Tuning a minibinder against a cyclin-like domain

The target is a cyclin-like domain-containing protein from a bilaterian animal. The site lies across several helices and adjoining loops, and mixes aromatic, aliphatic and charged side chains. The binder is an 84-residue helical miniprotein.

Target sequence: MAGAQEKWYFTKDQLQNSPSRKCGLDADKELAYRQQAANLIQDMGQRLQVSQLCINTAIVYMHRFYAFHSFTQFHRNAIAAAALFLAAKVEEQPRKLEYVIKVAHVCLHRGEGVNALTSEQYQEQI

Starting binder: SIEDIDAEDIEEFANSNSPEGFLSLLARVVAKDVIEEGLDVEDVYNDVKEAFVEFSPDEDYSKEPLEFFIEELDKYLEELKAEQ

Backbone model:
């Protein structure tokens, strides 16, 4: 774990020279986007019932992706879902694409998701 | 190989500065699922479009990545069907 994980932590220099910074995104906004994507992956992974190892792998994939790509070109929510989908396959806990997308939608619409979840629970009983 | 996607392959794409490389890898993974699970391709197109569009509700986004992904997906689907 330690040897394989030495590349998933990013140096201060890598963050200061990130593609997002080069595209005009300031450091505070980039940090916020990274946190939002990580939080989304954590929430989706718990709902998909994958292991915390799988969730952590997906979070590492997201951070590595944005070391080479800009948040202004690849939306953080789409990459969060893609990273978790790929990590689940790598960790041998695969989840179907449609289920990952449905769970992402629920996580992104938490206020509406609460109302929508109640409606879906009612429909499932029927 | 498309059937032998592993952590090293994904890490290589995550470390690359090629958005096309990442989208192509993702398309290969999805194409494999379509063939191996017998998925309805039209349902998959709709799911992918939702991921590219609906996960960005407050932002205008380029359609070029979606269009590239769909082209790659169709390419890999044809390749996998030819190998059956």

All structures and outcomes here are model predictions, untested by experiment. Each round edits the baseline, the best design so far. Edited residues are always the binder's, and the partners they touch are the target's.

Round one puts glycine in place of Asn17, alanine in place of Val29 and leucine in place of Asp47. Asn17 rests on Phe68, Val29 meets Phe85, Leu86 and Lys89, and Asp47 lies against Ile101 and the like-charged Glu98. Predicted affinity rises, and all three edits enter the baseline. Leu47 contacts Leu97, Glu98 and Ile101, while Gly17 and Ala29 touch less than their predecessors. Trading charge repulsion for hydrophobic contact is the likeliest benefit, though no edit is tested alone.

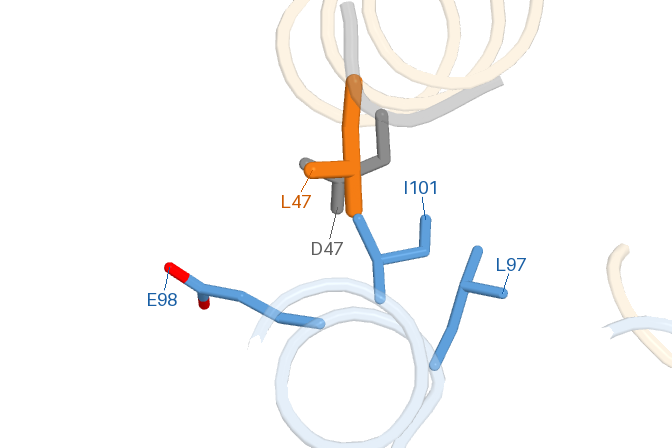
Leucine in place of Asp47 near Leu97, Glu98 and Ile101, with the old side chain gray, the new one orange and target residues blue. Only one of the repeated predictions is pictured each time, with dashes for its possible hydrogen bonds; some don't hold up in repeat predictions, and the text doesn't count them.

Round two tries arginine in place of Glu11, which grazes Arg64, and isoleucine in place of Phe55, which sits among Asn77, Ala78, Ala81, Ile101, Ala104 and Leu108 and hydrogen-bonds to His75 through its backbone. Predicted affinity falls sharply. The binder shifts, Arg11 finds no lasting partner, and Ile55 keeps only Asn77, Ala78 and Leu108. Isoleucine probably underfills the pocket, and Arg11 may also be repelled by Arg64.

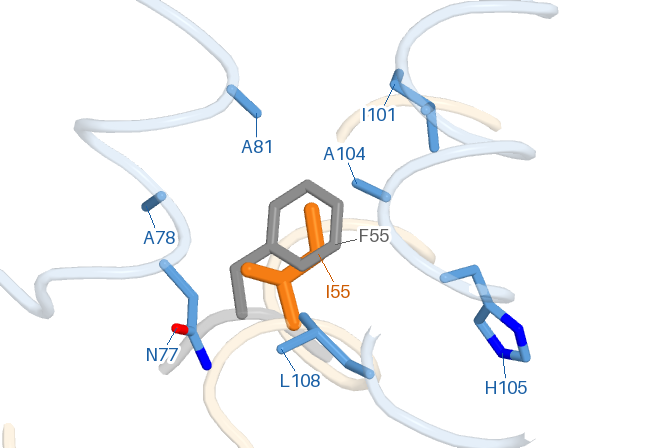
Isoleucine in place of Phe55, with Asn77, Ala78, Ala81, Ile101, Ala104 and Leu108.

Next come phenylalanine in place of Gly17, which brushes Phe68 and His69, and tyrosine in place of Phe22, which lies against Phe65, Ala82 and Leu86. The result is a large predicted loss. Phe17 reaches Phe68, Tyr22 exchanges Leu86 for Ile79, and the binder's Tyr61 loses its hold on the target's Phe71 and Thr72. A hydroxyl may be costly in this nonpolar pocket, or the binder's loop may accommodate Phe17 poorly.

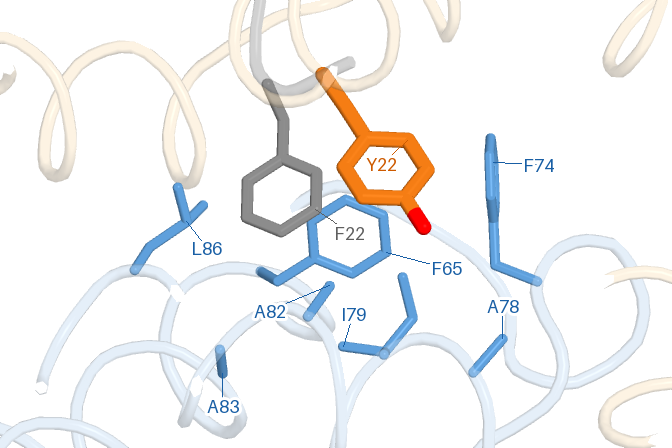
Tyrosine in place of Phe22, with Phe65, Ile79, Ala82 and Leu86.

Round four has serine in place of Ile10, which contacts the target's Tyr61, Leu86 and Val90, and phenylalanine in place of Asn15, which only skims Arg64 and Phe68. The pair is predicted to impair binding. Phe15 leans on Arg64, but small, polar Ser10 leaves the hydrophobic patch uncovered, which probably outweighs that contact.

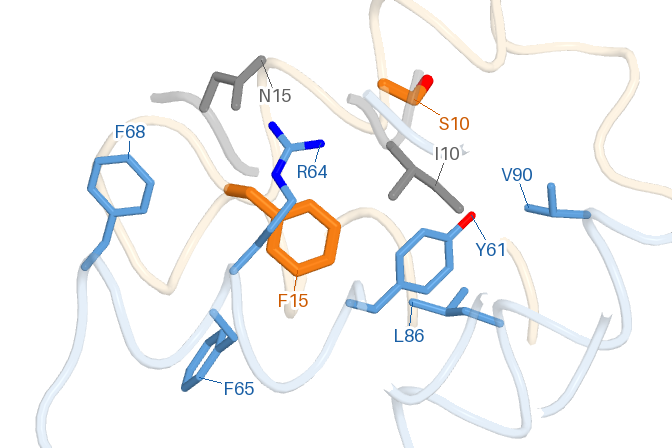
Serine in place of Ile10 and phenylalanine in place of Asn15, with the target's Tyr61, Arg64, Phe68, Leu86 and Val90.

Round five makes a single edit, leucine in place of Ala14, whose methyl group touches Arg64. Predicted affinity increases, and Leu14 joins the baseline. It reaches the target's Tyr61 and Phe65 as well as Arg64, and the binder's Asn15 now hydrogen-bonds to Arg64. The longer side chain seems to fill space beside the aromatic rings that alanine leaves open.

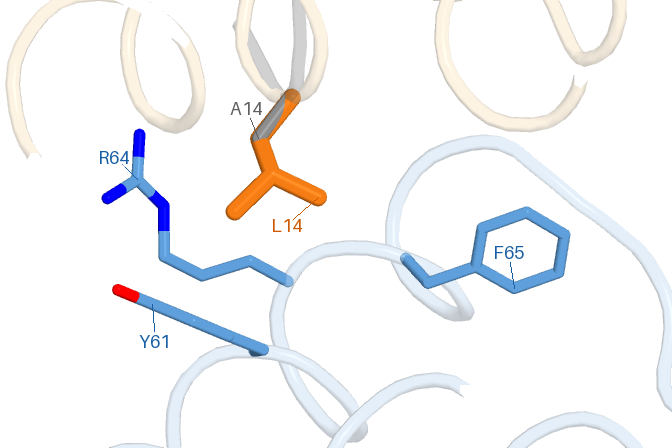
Leucine in place of Ala14, with the target's Tyr61, Arg64 and Phe65.

In round six, glycine goes in place of Ser56, which rests on His75, and lysine in place of the binder's Tyr61, which hydrogen-bonds to the Phe71 backbone and lies along Thr72 through His75. The predicted effect is negative. Gly56 hardly reaches His75 and Lys61 has no stable partner. A flexible, charged chain is probably a poor substitute for a ring lying along this target loop.

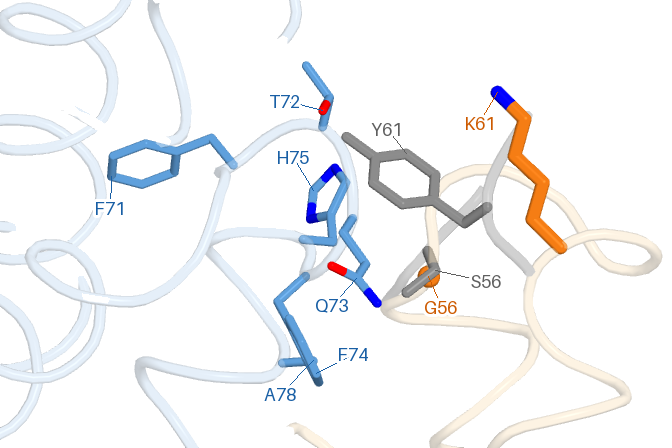
Lysine in place of the binder's Tyr61 and glycine in place of Ser56, with the target loop from Phe71 to His75.

Round seven puts leucine in place of Ala7, at the edge of Val90, and phenylalanine in place of Ile10, on the patch formed by the target's Tyr61, Leu86 and Val90. Predicted affinity decreases. Leu7 makes no lasting contact, Phe10 retains only Val90, and the binder's Glu11 and Asn15 lose their polar links to Arg64. With the serine result, this suggests that position 10 needs the right shape as well as hydrophobicity.

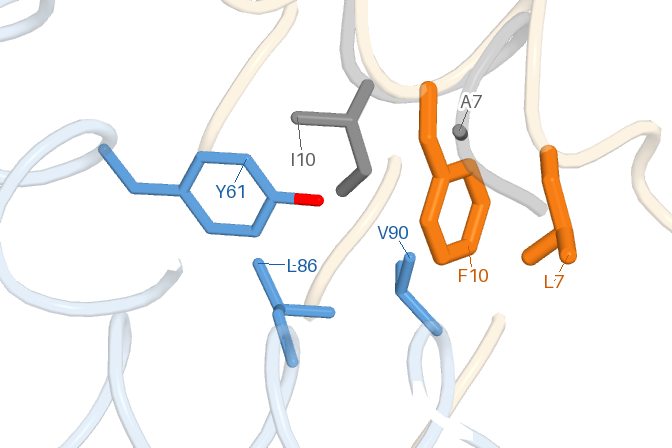
Phenylalanine in place of Ile10 and leucine in place of Ala7, with the target's Tyr61, Leu86 and Val90.

Then comes valine in place of Phe22, seated among Phe65, Ala82 and Leu86, with isoleucine in place of Ser56, beside His75. Predicted affinity drops steeply. Val22 touches Phe65 and Phe74 but misses Ala82 and Leu86, and Ile56 is only just within reach of His75. The binder's Leu26 also loses Phe85. Valine is probably too short for the pocket, though Ile56 may share the cost.

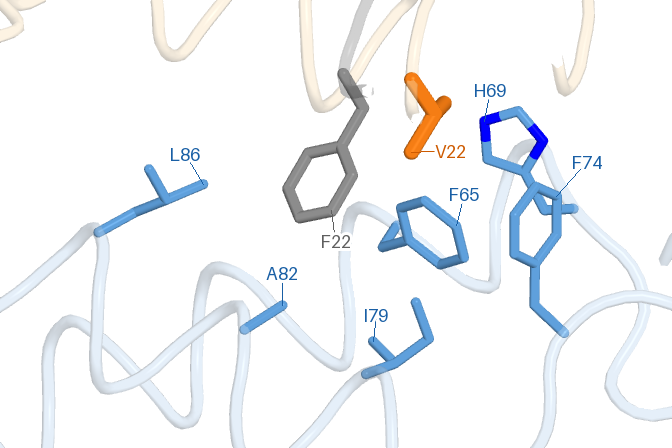
Valine in place of Phe22, with Phe65, Phe74, Ala82 and Leu86.

Round nine tests isoleucine in place of Val30, which contacts Phe85 and Leu97. Predicted affinity is essentially unchanged, and the baseline keeps valine. Ile30 meets the same partners, so the extra carbon apparently fits but adds little.

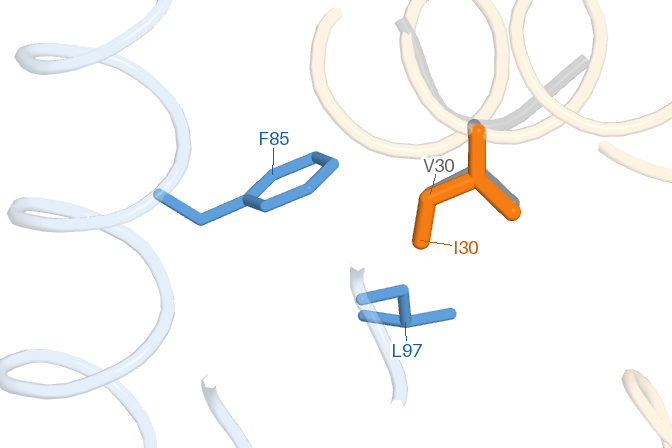
Isoleucine in place of Val30, with Phe85 and Leu97.

Round ten combines valine in place of Ile35, serine in place of Glu67 and lysine in place of the binder's Tyr61. Of the old residues, only the tyrosine consistently touches the target, along Phe71 to His75. This is predicted to impair binding. Val35 and Ser67 remain off the interface, Lys61 merely grazes Thr72, and the binder's Pro65 loses Phe74. The missing tyrosine, shared with round six, is the likeliest cause.

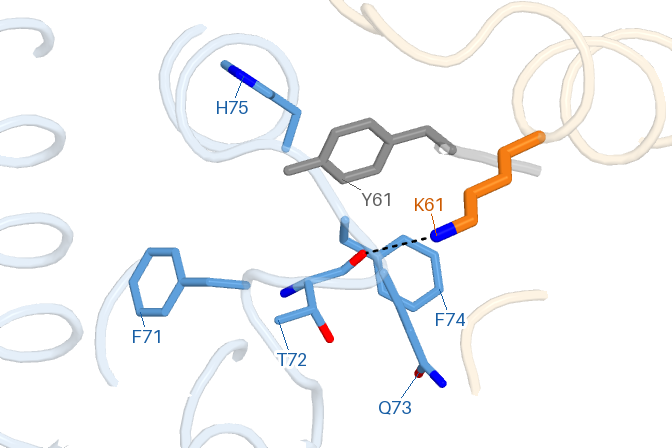
Lysine in place of the binder's Tyr61, with Phe71, Thr72, Gln73, Phe74 and His75.

Round eleven places tyrosine in place of Ser56, the neighbor of His75. Predicted affinity falls. Tyr56 reaches Phe74, His75 and Ala78, but the binder's Phe55 loses Ile101 and its Tyr61 loses Phe74. The new ring seems to win its contacts by disturbing better-placed neighbors.

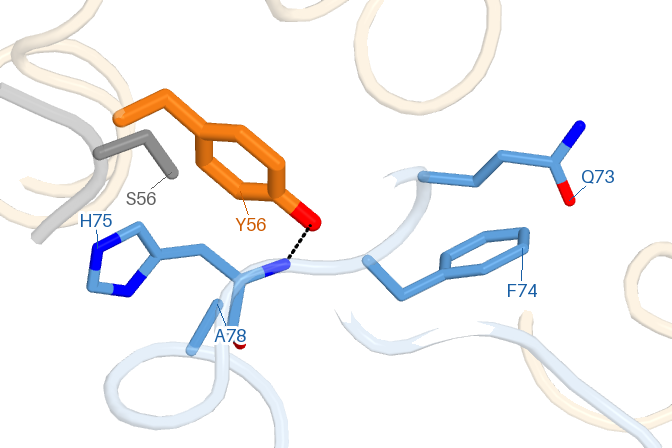
Tyrosine in place of Ser56, with Phe74, His75 and Ala78.

Round twelve brings tyrosine in place of Ala7, phenylalanine in place of Leu26 and asparagine in place of Ala51. Ala7 skims Val90, Leu26 contacts Ala82, Phe85 and Leu86, and Ala51 rests on Ile101. The outcome is a predicted loss. Tyr7 makes only glancing contact, Phe26 trades Leu86 for Leu97, and Asn51 adds Ala78 while the binder's Phe55 loses it. Crowding is plausible, but the contacts do not single out an edit.

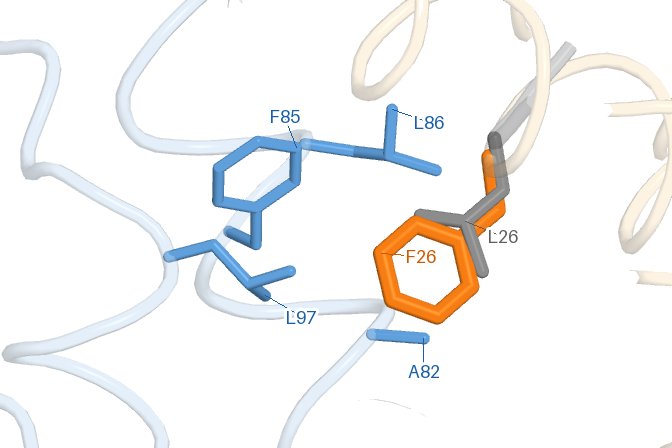
Phenylalanine in place of Leu26, with Ala82, Phe85, Leu86 and Leu97.

Next is aspartate in place of Asn15, which hydrogen-bonds to Arg64. The predicted effect is neutral, so asparagine stays. Asp15 turns the hydrogen bond into a salt bridge, whose extra attraction may be offset by the cost of stripping water from the charge.

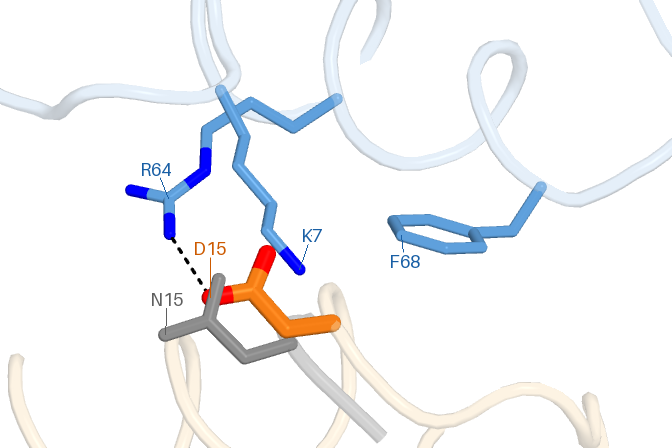
Aspartate in place of Asn15, with Arg64 and Phe68.

Round fourteen puts arginine in place of Ala7, on the fringe of Val90, and alanine in place of Pro19, which touches His69 and Phe74. There is a predicted gain, and both edits are carried forward. Arg7 lies across Val90 and forms a salt bridge with Glu91, a pairing unavailable to the leucine and tyrosine tried earlier. Ala19 keeps proline's partners and adds Phe65. Either edit could be responsible.

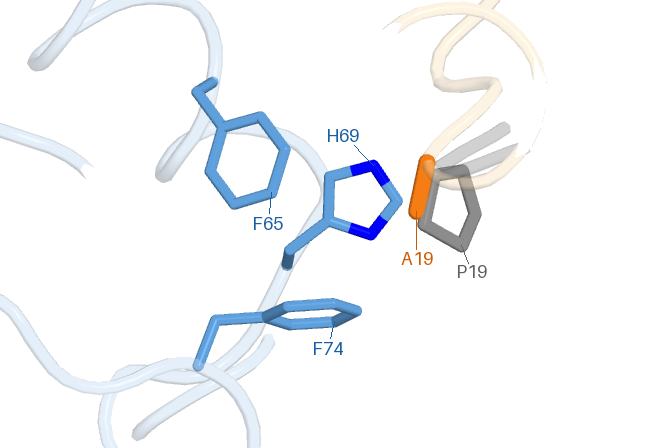
Alanine in place of Pro19, with Phe65, His69 and Phe74.

Round fifteen tries glycine in place of Ala19, which meets Phe65, His69 and Phe74, and alanine in place of Val30, which meets Phe85 and Leu97. Predicted affinity decreases. Gly19 offers only a backbone hydrogen bond to His69, Ala30 scarcely reaches its partners, and the binder's Leu47 loses Leu97 and Glu98. The binder's Ala29 and Asp33 pick up Phe85, apparently too little to replace the lost nonpolar contact.

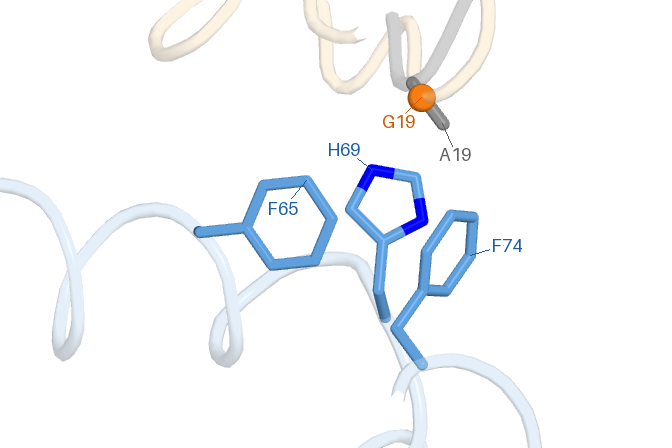
Glycine in place of Ala19, with Phe65, His69 and Phe74.

Round sixteen has valine in place of Glu11, histidine in place of Phe22 and proline in place of Glu54. Glu11 brushes Arg64, Phe22 occupies the pocket of Phe65, Ala82 and Leu86, and Glu54 hydrogen-bonds to His105 and His109. The predicted effect is strongly negative. No reliable bound arrangement emerges, so the new contacts cannot be read. A polar ring in a hydrophobic pocket and a proline within a helix are both plausible causes.

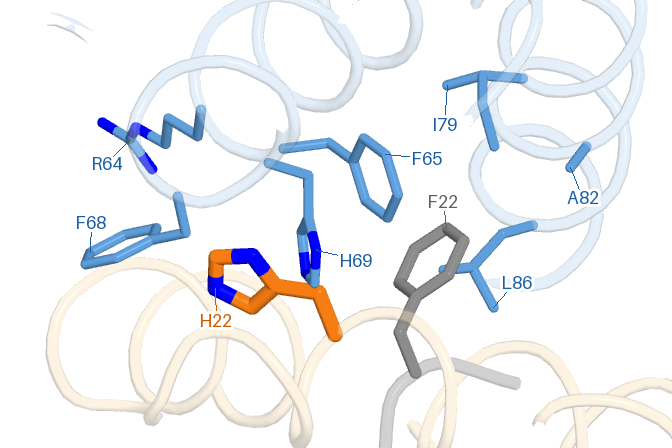
Histidine in place of Phe22, with Phe65, Ile79, Ala82 and Leu86.

The best design is the baseline from round fourteen, carrying Arg7, Leu14, Gly17, Ala19, Ala29 and Leu47. Its predicted affinity is far above that of the starting binder, and its interface is modelled with confidence.

Final binder: SIEDIDREDIEEFLNSGSAEGFLSLLARAVAKDVIEEGLDVEDVYNLVKEAFVEFSPDEDYSKEPLEFFIEELDKYLEELKAEQ

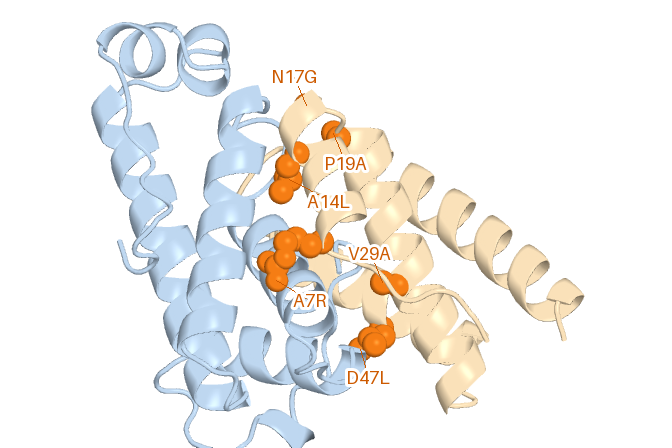
The final complex, with the target pale blue, the binder pale orange and side chains that differ from the start as orange spheres.

The predictions favor a closely fitted hydrophobic core. On the binder, that means phenylalanine at 22 and 55, tyrosine at 61 along the target's Phe71 to His75 loop, and aliphatic side chains at Ile10, Leu14, Leu26 and Leu47, with valine or isoleucine at 30. Small residues suit 17, 19 and 56, with alanine favored at 19 and serine at 56. Around this core, the binder's Arg7, Asp33 and Glu54 pair with the target's Glu91, Lys89 and His105, and either asparagine or aspartate at 15 serves Arg64. Many of these preferences rest on combined edits.

The predictions argue against replacing the aromatic anchors, shrinking positions 10 or 30, adding rings at 10, 26 or 56, and, probably, leaving an acid beside the target's Glu98.